Researcher: The surface this nanobody covers is a patch of loops, strands and helix on an immunity protein 35 domain-containing protein from Actinomadura.

The target sequence is MDAMKHETTAPVSDEEFQRGRLAALGRAVEELTPLRAVVQQPADQGLILYVTRAYNSDIRETVSCRRHRDGWWFFYEWGDPICLADDTMRAARHVASIMGIRI

The starting nanobody is EVQLVESGGGLVQPGGSLRLSCAASGRTSDIYKTGWFRQAPGQEREFVALIRVAYGTTDYSDSAKGRFTISRDNAKNTVYLQMNSLKPEDTGVYFCAAKGIGNNGKKYWGQGTQVTVSS

Predicted starting complex, target first:
Amino acid sequence: MDAMKHETTAPVSDEEFQRGRLAALGRAVEELTPLRAVVQQPADQGLILYVTRAYNSDIRETVSCRRHRDGWWFFYEWGDPICLADDTMRAARHVASIMGIRI
Amino acid sequence: EVQLVESGGGLVQPGGSLRLSCAASGRTSDIYKTGWFRQAPGQEREFVALIRVAYGTTDYSDSAKGRFTISRDNAKNTVYLQMNSLKPEDTGVYFCAAKGIGNNGKKYWGQGTQVTVSS
């Protein structure tokens, strides 16, 4: 029996894919804006990209990456969908917009 | 502290419309987004729509897009959810939620208003 199917760890492909997508989004956000963007994994939670203003970390949004409809998507904290996770620049522009930054 | 009061729920036939209101009171200047969630019996509370203070940007769940519109009246500190083309699967308790500015930004909830869509 190949024990690698499920027990090799859920993070092997899905978690590494999610981390790569969120990191790429974080880099795009920081390239386009003065926002800060850091991937973290809070205890007992999945991977999350935290986006904050450089001077005021009190104003923040979070982004997750999960399967939805036709592929992997980015979502904000409350479950509002952003776009396919392949389109990091589109997502980064949307993040800028909701954080009140014009590019 | 912020208080949220929902109103406008009720019984409506499929295809009908309702407008929900969420009136905010208290220290409302710290609120940076307001939205709606709904919960059907035996289900988890699910996101419906939100509006952000900055530029008034809005987001919707897939089930709400094209049928529901969220808007805000800044003068009244009130957020509305216009629900059109209602379906029985829209039945549930609709909760207003707001998130404040600040470290760990506190999330506030209303008590909910019942929406029932039945043929």
């Amino acid at each position: 029996m190949d024990a690698m199917k499920h027990e090799t760890t859920a993070p092997v492909s899905d978690e590494e894919f999610q981390r790569g997508r969120l990191a790429a989004l974080g880099r795009a956000v920081e390239e386009l804006t003065p926002l800060r963007a850091v991937v973290q994994q809070p205890a007992d939670q999945g991977l999350i990209l935290y986006v904050t203003r450089a001077y005021n970390s009190d104003i923040r949004e979070t982004v997750s990456c999960r399967r939805h409809r036709d592929g992997w998507w980015f979502f904000y904290e409350w479950g509002d969908p952003i776009c396919l996770a392949d389109d990091t620049m589109r997502a980064a522009r949307h993040v800028a917009s909701i954080m009140g930054i014009r590019i | 502290e912020v208080q949220l009061v929902e109103s406008g729920g009720g019984l409506v036939q499929p295809g009908g419309s309702l407008r929900l209101s969420c009136a905010a009171s208290g220290r409302t200047s710290d609120i940076y987004k307001t939205g709606w969630f709904r919960q059907a019996p035996g289900q988890e509370r699910e996101f419906v729509a939100l509006i952000r203070v900055a530029y008034g940007t809005t987001d919707y769940s897939d089930s709400a897009k094209g049928r529901f519109t969220i808007s805000r009246d800044n003068a009244k500190n009130t957020v509305y959810l216009q629900m059109n083309s209602l379906k029985p699967e829209d039945t549930g308790v609709y909760f207003c939620a707001a998130k404040g500015i600040g470290n760990n930004g506190k999330k506030y909830w209303g008590q909910g208003t019942q929406v029932t869509v039945s043929s």

Modeller: We number residues sequentially along each chain, without an antibody scheme. Every structure and outcome here reflects how a prediction sees the interface, and none is a laboratory measurement. Each round mutates the binder and is compared with the baseline, the best design so far.

Researcher: What happens with Tyr32Glu, Tyr55Glu and Gly102Asn, one in each CDR?

Modeller: They are predicted to weaken binding. Binder position 32 loses its hydrogen bond to the backbone of target Arg60, and position 55 stops packing against target Gly100. Binder Lys33 and Arg52 also lose salt bridges. Added negative charge may suit this partly acidic patch poorly.

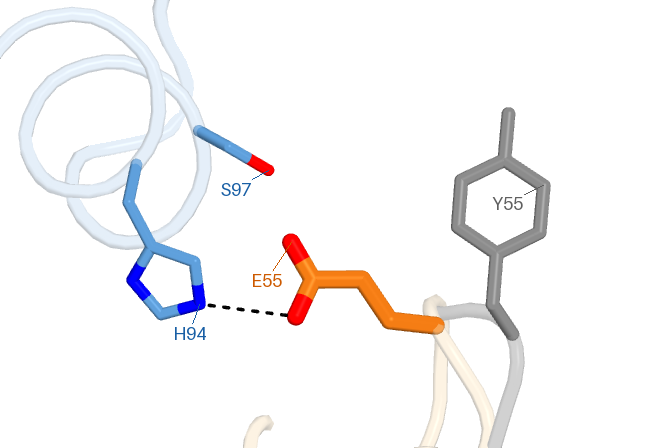
Tyr55Glu near target His94 and Ser97, with the old side chain overlaid in gray, the new one in orange and the target in blue. In every panel, a dashed line is a polar contact in that particular model; the discussion ignores those that don't recur across predictions.

Researcher: And Lys33Tyr, Gly102His and Asn103Tyr?

Modeller: Predicted affinity decreases sharply, and no reliable binding arrangement emerges. In the baseline, binder Lys33 pairs with target Glu61 and Glu77 and lies against Trp78. Tyrosine cannot supply that charge, a plausible cause, although two CDR3 residues change too.

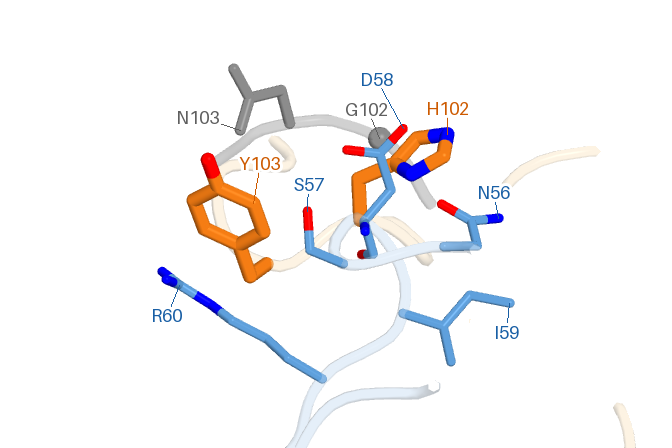
Asn103Tyr and Gly102His overlaid on the baseline's pose, near target Asp58, Ile59 and Arg60.

Researcher: How about Tyr55Phe, Gly102Tyr and Lys107Asp?

Modeller: That set comes out behind in the prediction. Binder Tyr102 gains a hydrogen bond to target Asp58, and Phe55 shifts onto target Arg53 and Met99. But the short Asp107 hardly reaches target Trp78, where the lysine packed, and binder Phe47 and Asp62 lose framework contacts. Those losses may outweigh the gains.

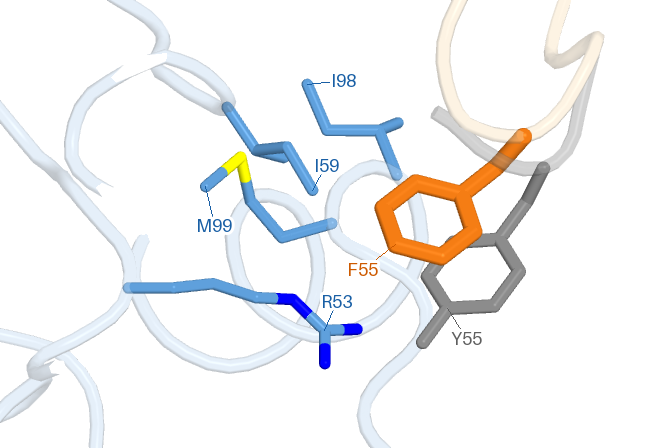
Tyr55Phe, with the old binder overlaid, near target Arg53 and Met99.

Researcher: What do Tyr32Lys, Leu50His and Asp59Asn do?

Modeller: Together they are expected to reduce affinity. Binder Lys32 keeps the hydrogen bond to target Arg60. In CDR2, His50 and Asn59 both hydrogen-bond to target Asp80, but binder Arg52 loses its salt bridge there. Neutral partners may be poor substitutes for that charged pair.

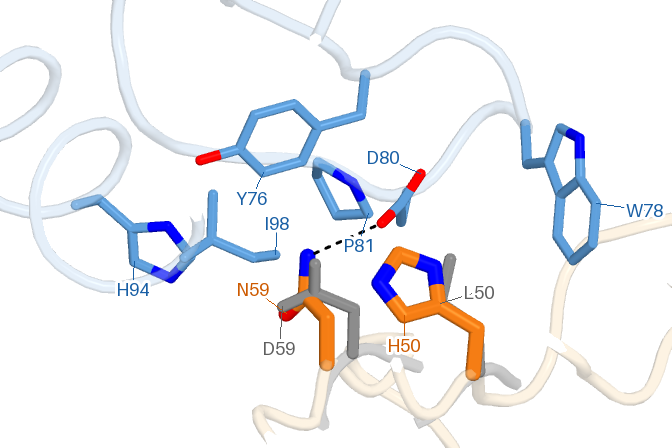
Asp59Asn and Leu50His beside target Trp78 and Asp80.

Researcher: What about Leu50Tyr with Ile101Tyr?

Modeller: The pair is predicted to impair binding. Binder Tyr50 hydrogen-bonds to target Asp80 but gives up the leucine's packing on Trp78, while Tyr101 stays peripheral. Binder Phe47 also loses Trp78, and the salt bridge from Arg52 to Asp80 goes again. A polar ring at binder position 50 seems to disturb its neighbours.

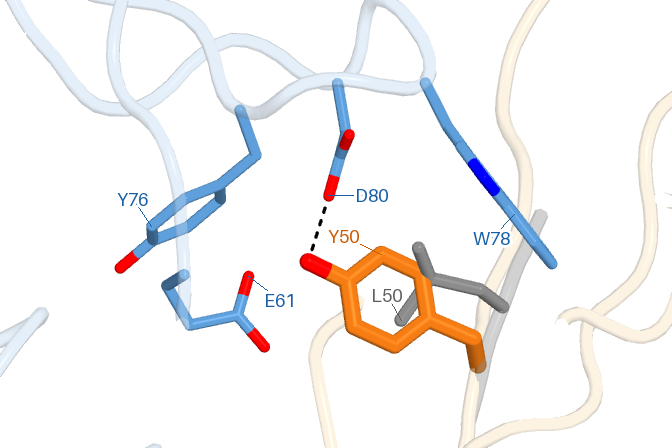
Leu50Tyr near target Trp78 and Asp80.

Researcher: Suppose Leu50Tyr comes with Gly35Arg and Asn103Leu.

Modeller: This variant comes out far behind in the prediction, without a dependable pose. Binder Gly35 sits at the edge of target Trp78, so an arginine there might crowd the ring, especially alongside Tyr50. The starting design remains the baseline.

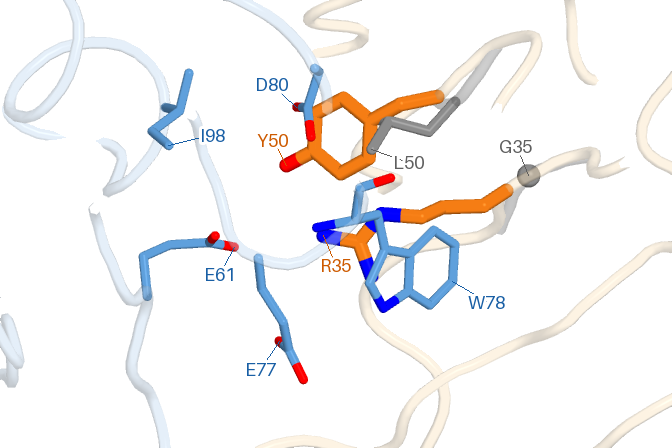
Leu50Tyr and Gly35Arg overlaid on the baseline's pose, around target Glu77, Trp78 and Asp80.

Researcher: How do Lys99Ser, Gly105Tyr and Lys107Arg fare, all in CDR3?

Modeller: Predicted affinity increases, and all three enter the baseline. Binder Tyr105 packs against and hydrogen-bonds to target Arg60, where glycine had no lasting contact. Ser99 gives up a salt bridge to target Glu77, but it and Arg107 still lie against Trp78. Binder Gly102 gains a backbone hydrogen bond with target Asp58, while Lys33 loses its bridge to Glu61. The loop may be better seated, though no single mutation can be credited.

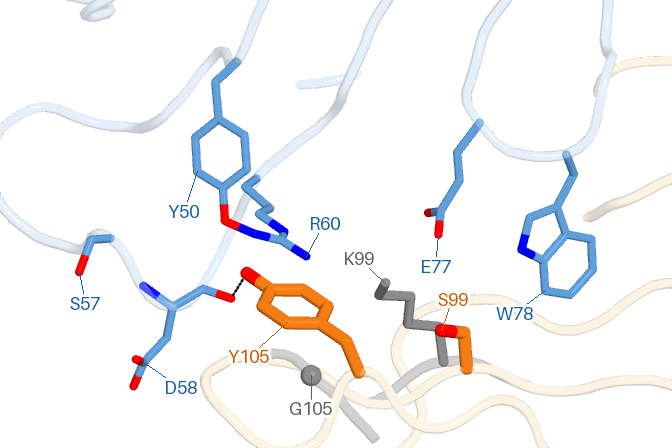
Lys99Ser and Gly105Tyr near target Arg60, Glu77 and Trp78.

Researcher: From there, what about Tyr55Phe, Thr57Ser and Tyr105Asp?

Modeller: Predicted binding is essentially unchanged, so the baseline stays. Binder Phe55 loses a hydrogen bond to target Arg53 but keeps its packing, and Ser57 only grazes target Ile98. Asp105 leaves target Arg60 and sits near the like charge of Glu77. The contacts don't explain why this costs so little, but Tyr105 appears dispensable here.

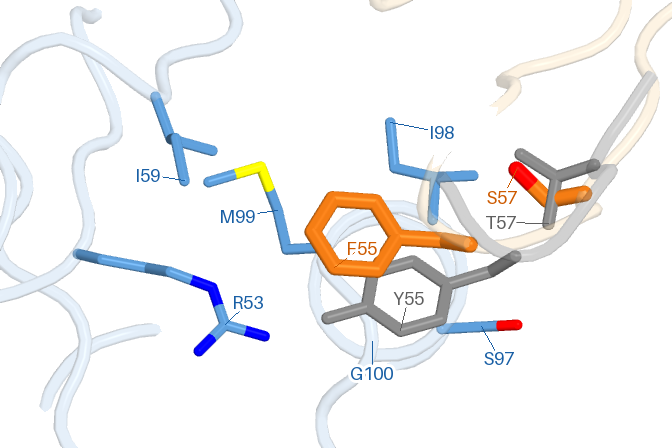
Tyr55Phe and Thr57Ser near target Arg53, Ile98, Met99 and Gly100.

Researcher: And Tyr32Thr, Lys33Met and Ala97Leu?

Modeller: They are expected to reduce affinity greatly, and the pose becomes uncertain. Methionine resembles binder Lys33 in shape but cannot form its salt bridge with target Glu77. Leucine may also be too large where binder Ala97 meets target Trp78, and threonine removes the ring that lay against target Ile59 and Glu61.

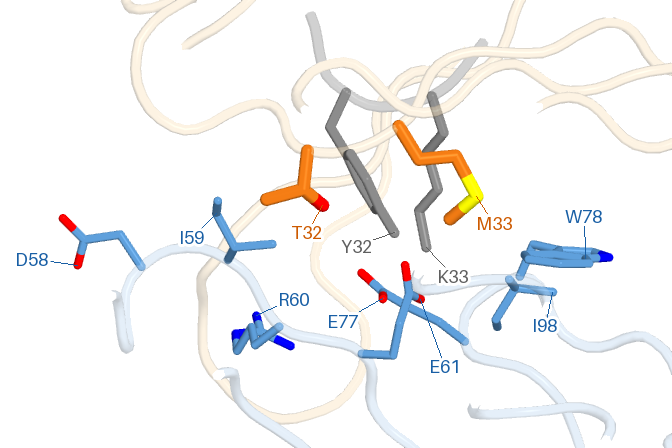
Lys33Met and Tyr32Thr near target Ile59, Glu61, Glu77 and Trp78.

Researcher: What follows from Lys33Gly, Asp59Thr and Tyr105Asp?

Modeller: Binding is predicted to weaken severely, again with no trustworthy pose. Tyr105Asp is tolerated in an earlier combination, so suspicion falls more on the other two. Glycine at binder position 33 removes both the charge facing target Glu77 and the carbon chain against Trp78.

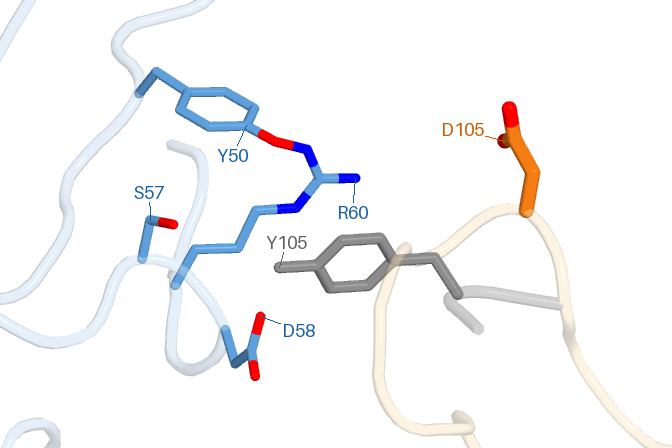
Tyr105Asp overlaid on the baseline's pose, near target Asp58 and Arg60.

Researcher: How about Ile31Leu and Thr34Met in CDR1, with Tyr55Phe?

Modeller: These are predicted to improve binding and are carried forward. Binder Phe55 trades the hydrogen bond to target Arg53 for packing on Ile59, keeping Met99 and Gly100, a largely nonpolar setting that suits it. Binder Ser99 loosens from target Trp78. Leu31 and Met34 make little or no contact but might reshape CDR1. Tyr55Phe also appears in two sets that bring no gain, so it cannot simply take the credit.

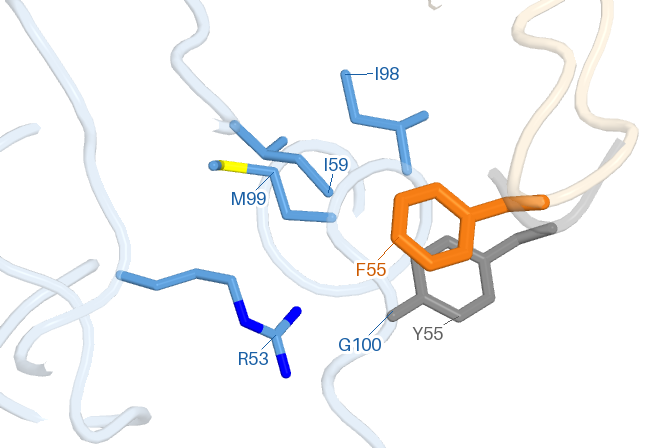
Tyr55Phe among target Arg53, Ile59, Met99 and Gly100.

Researcher: What do Ser29Phe, Ile101Leu and Asn104Tyr give?

Modeller: A large decrease in predicted affinity. Binder Leu101 loses the isoleucine's packing on target Asp58, Tyr104 merely brushes that region, and Phe29 finds no partner. Binder Tyr32 also loses target Ile59 and Glu61. The added rings may distort the loops while offering little in return.

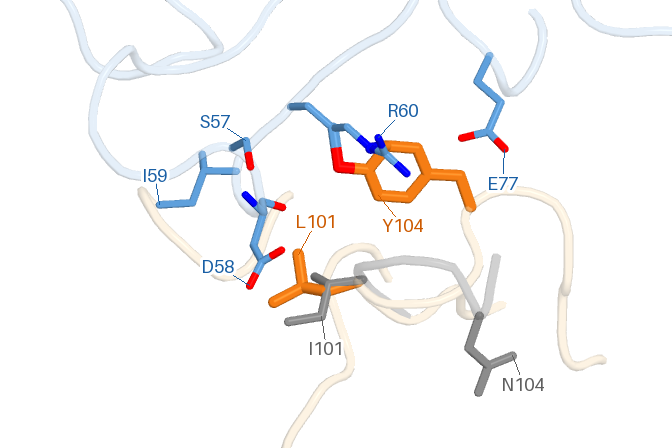
Asn104Tyr and Ile101Leu, with the old binder overlaid, near target Asp58, Ile59 and Arg60.

Researcher: And two glycines, Tyr32Gly and Asp59Gly?

Modeller: They come out ahead in the prediction and join the baseline. Binder Gly32 gives up the tyrosine's contacts with target Ile59 and Glu61, but the backbones of binder Gly100 and Asn104 now hydrogen-bond to target Arg60. Gly59 removes a negative charge beside target Asp80. Room for CDR3 and less repulsion could both contribute, although the earlier set with Asp59Asn suggests that removing the charge is no guarantee.

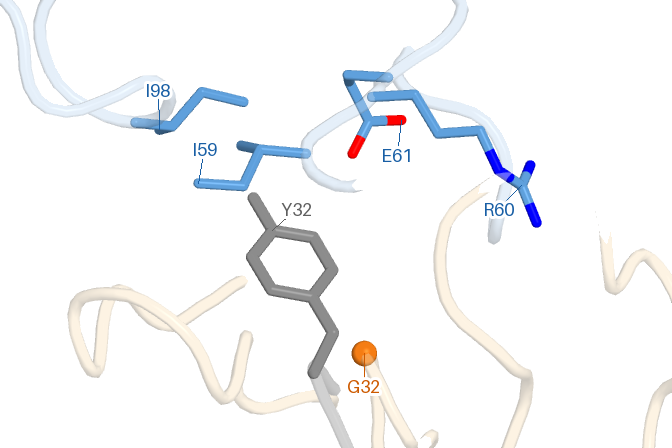
Tyr32Gly near target Ile59, Arg60 and Glu61.

Researcher: What happens with Lys33Tyr, Asn104Gln and Arg107Phe?

Modeller: They are predicted to impair binding heavily, leaving no convincing pose. Binder Lys33 bridges target Glu61 and Glu77 in this baseline, and Arg107 lies against Trp78. Every variant lacking Lys33 loses its pose, which suggests an anchor, though that residue never changes alone.

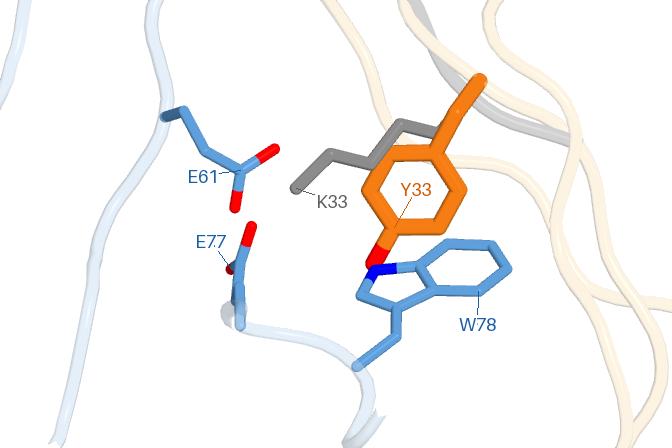
Lys33Tyr overlaid on the baseline's pose, near target Glu61, Glu77 and Trp78.

Researcher: How about Arg52Gln with Arg107Ser?

Modeller: Predicted affinity decreases steeply. Binder Arg52 forms salt bridges with target Glu61 and Asp80 and packs against Tyr76 and Ile98, whereas glutamine manages only a hydrogen bond to Glu61. Ser107 no longer reaches target Trp78. A few contacts appear elsewhere, but they seem unable to replace two long, positive side chains.

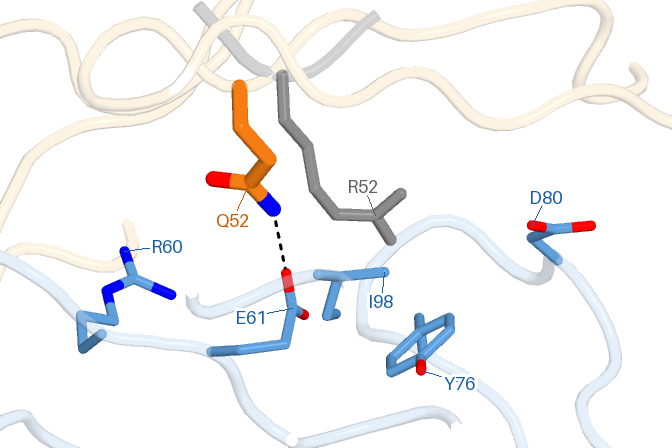
Arg52Gln near target Glu61, Tyr76, Asp80 and Ile98.

Researcher: And Gly59Asp with Ser99Lys, restoring two starting residues?

Modeller: That is expected to reduce affinity substantially. Binder Lys99 regains its salt bridge with target Glu77, but Asp59 again faces the like charge of target Asp80. Binder Gly100 and Asn104 lose their backbone hydrogen bonds to target Arg60. The restored bridge apparently cannot make up for the repulsion and those lost bonds.

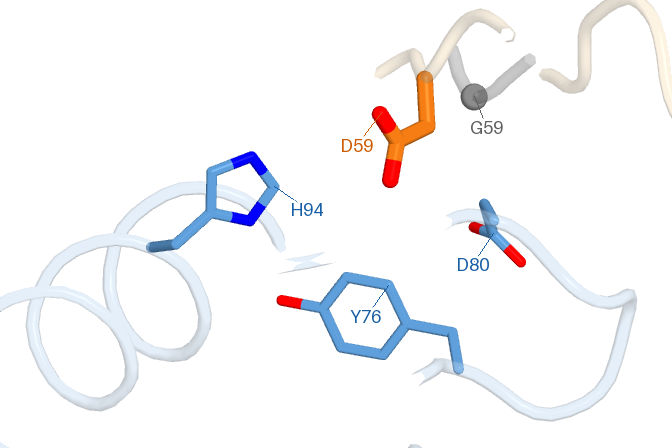
Gly59Asp near target Tyr76, Asp80 and His94.

Researcher: Which design is best overall?

Modeller: The baseline reached with the two glycines. It carries Ile31Leu, Tyr32Gly, Thr34Met, Tyr55Phe, Asp59Gly, Lys99Ser, Gly105Tyr and Lys107Arg, and comes out far ahead of the start in the prediction, with a confidently modelled interface.

Its sequence is EVQLVESGGGLVQPGGSLRLSCAASGRTSDLGKMGWFRQAPGQEREFVALIRVAFGTTGYSDSAKGRFTISRDNAKNTVYLQMNSLKPEDTGVYFCAASGIGNNYKRYWGQGTQVTVSS

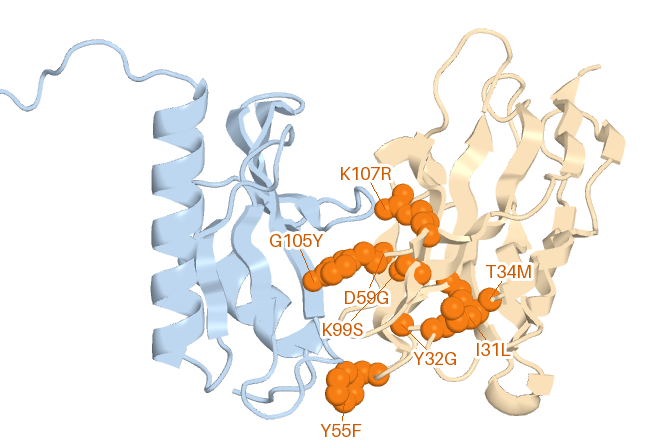
The final complex, with the target pale blue, the binder pale orange and side chains that differ from the start as orange spheres.

Researcher: So what does this target want from a binder?

Modeller: The predictions favor enclosing target Trp78 with nonpolar binder residues, Phe37, Phe47, Leu50 and a small Ala97, plus the long side chains of Lys33 and Arg107. They favor positive charge at binder positions 33 and 52, facing target Glu61, Glu77 and Asp80, while framework Asp62 meets target His68 and Arg69. Binder Phe55 suits the nonpolar edge at target Ile59 and Met99. Small residues at binder positions 32, 59 and 99 go with a CDR3 whose backbone hydrogen-bonds to target Asp58 and Arg60.

With the caution that mutations always come in groups, the predictions argue against neutralizing binder Lys33 or Arg52, shortening residue 107, putting a polar ring at 50, adding bulk at 35 or 97, or placing an acid beside target Asp80.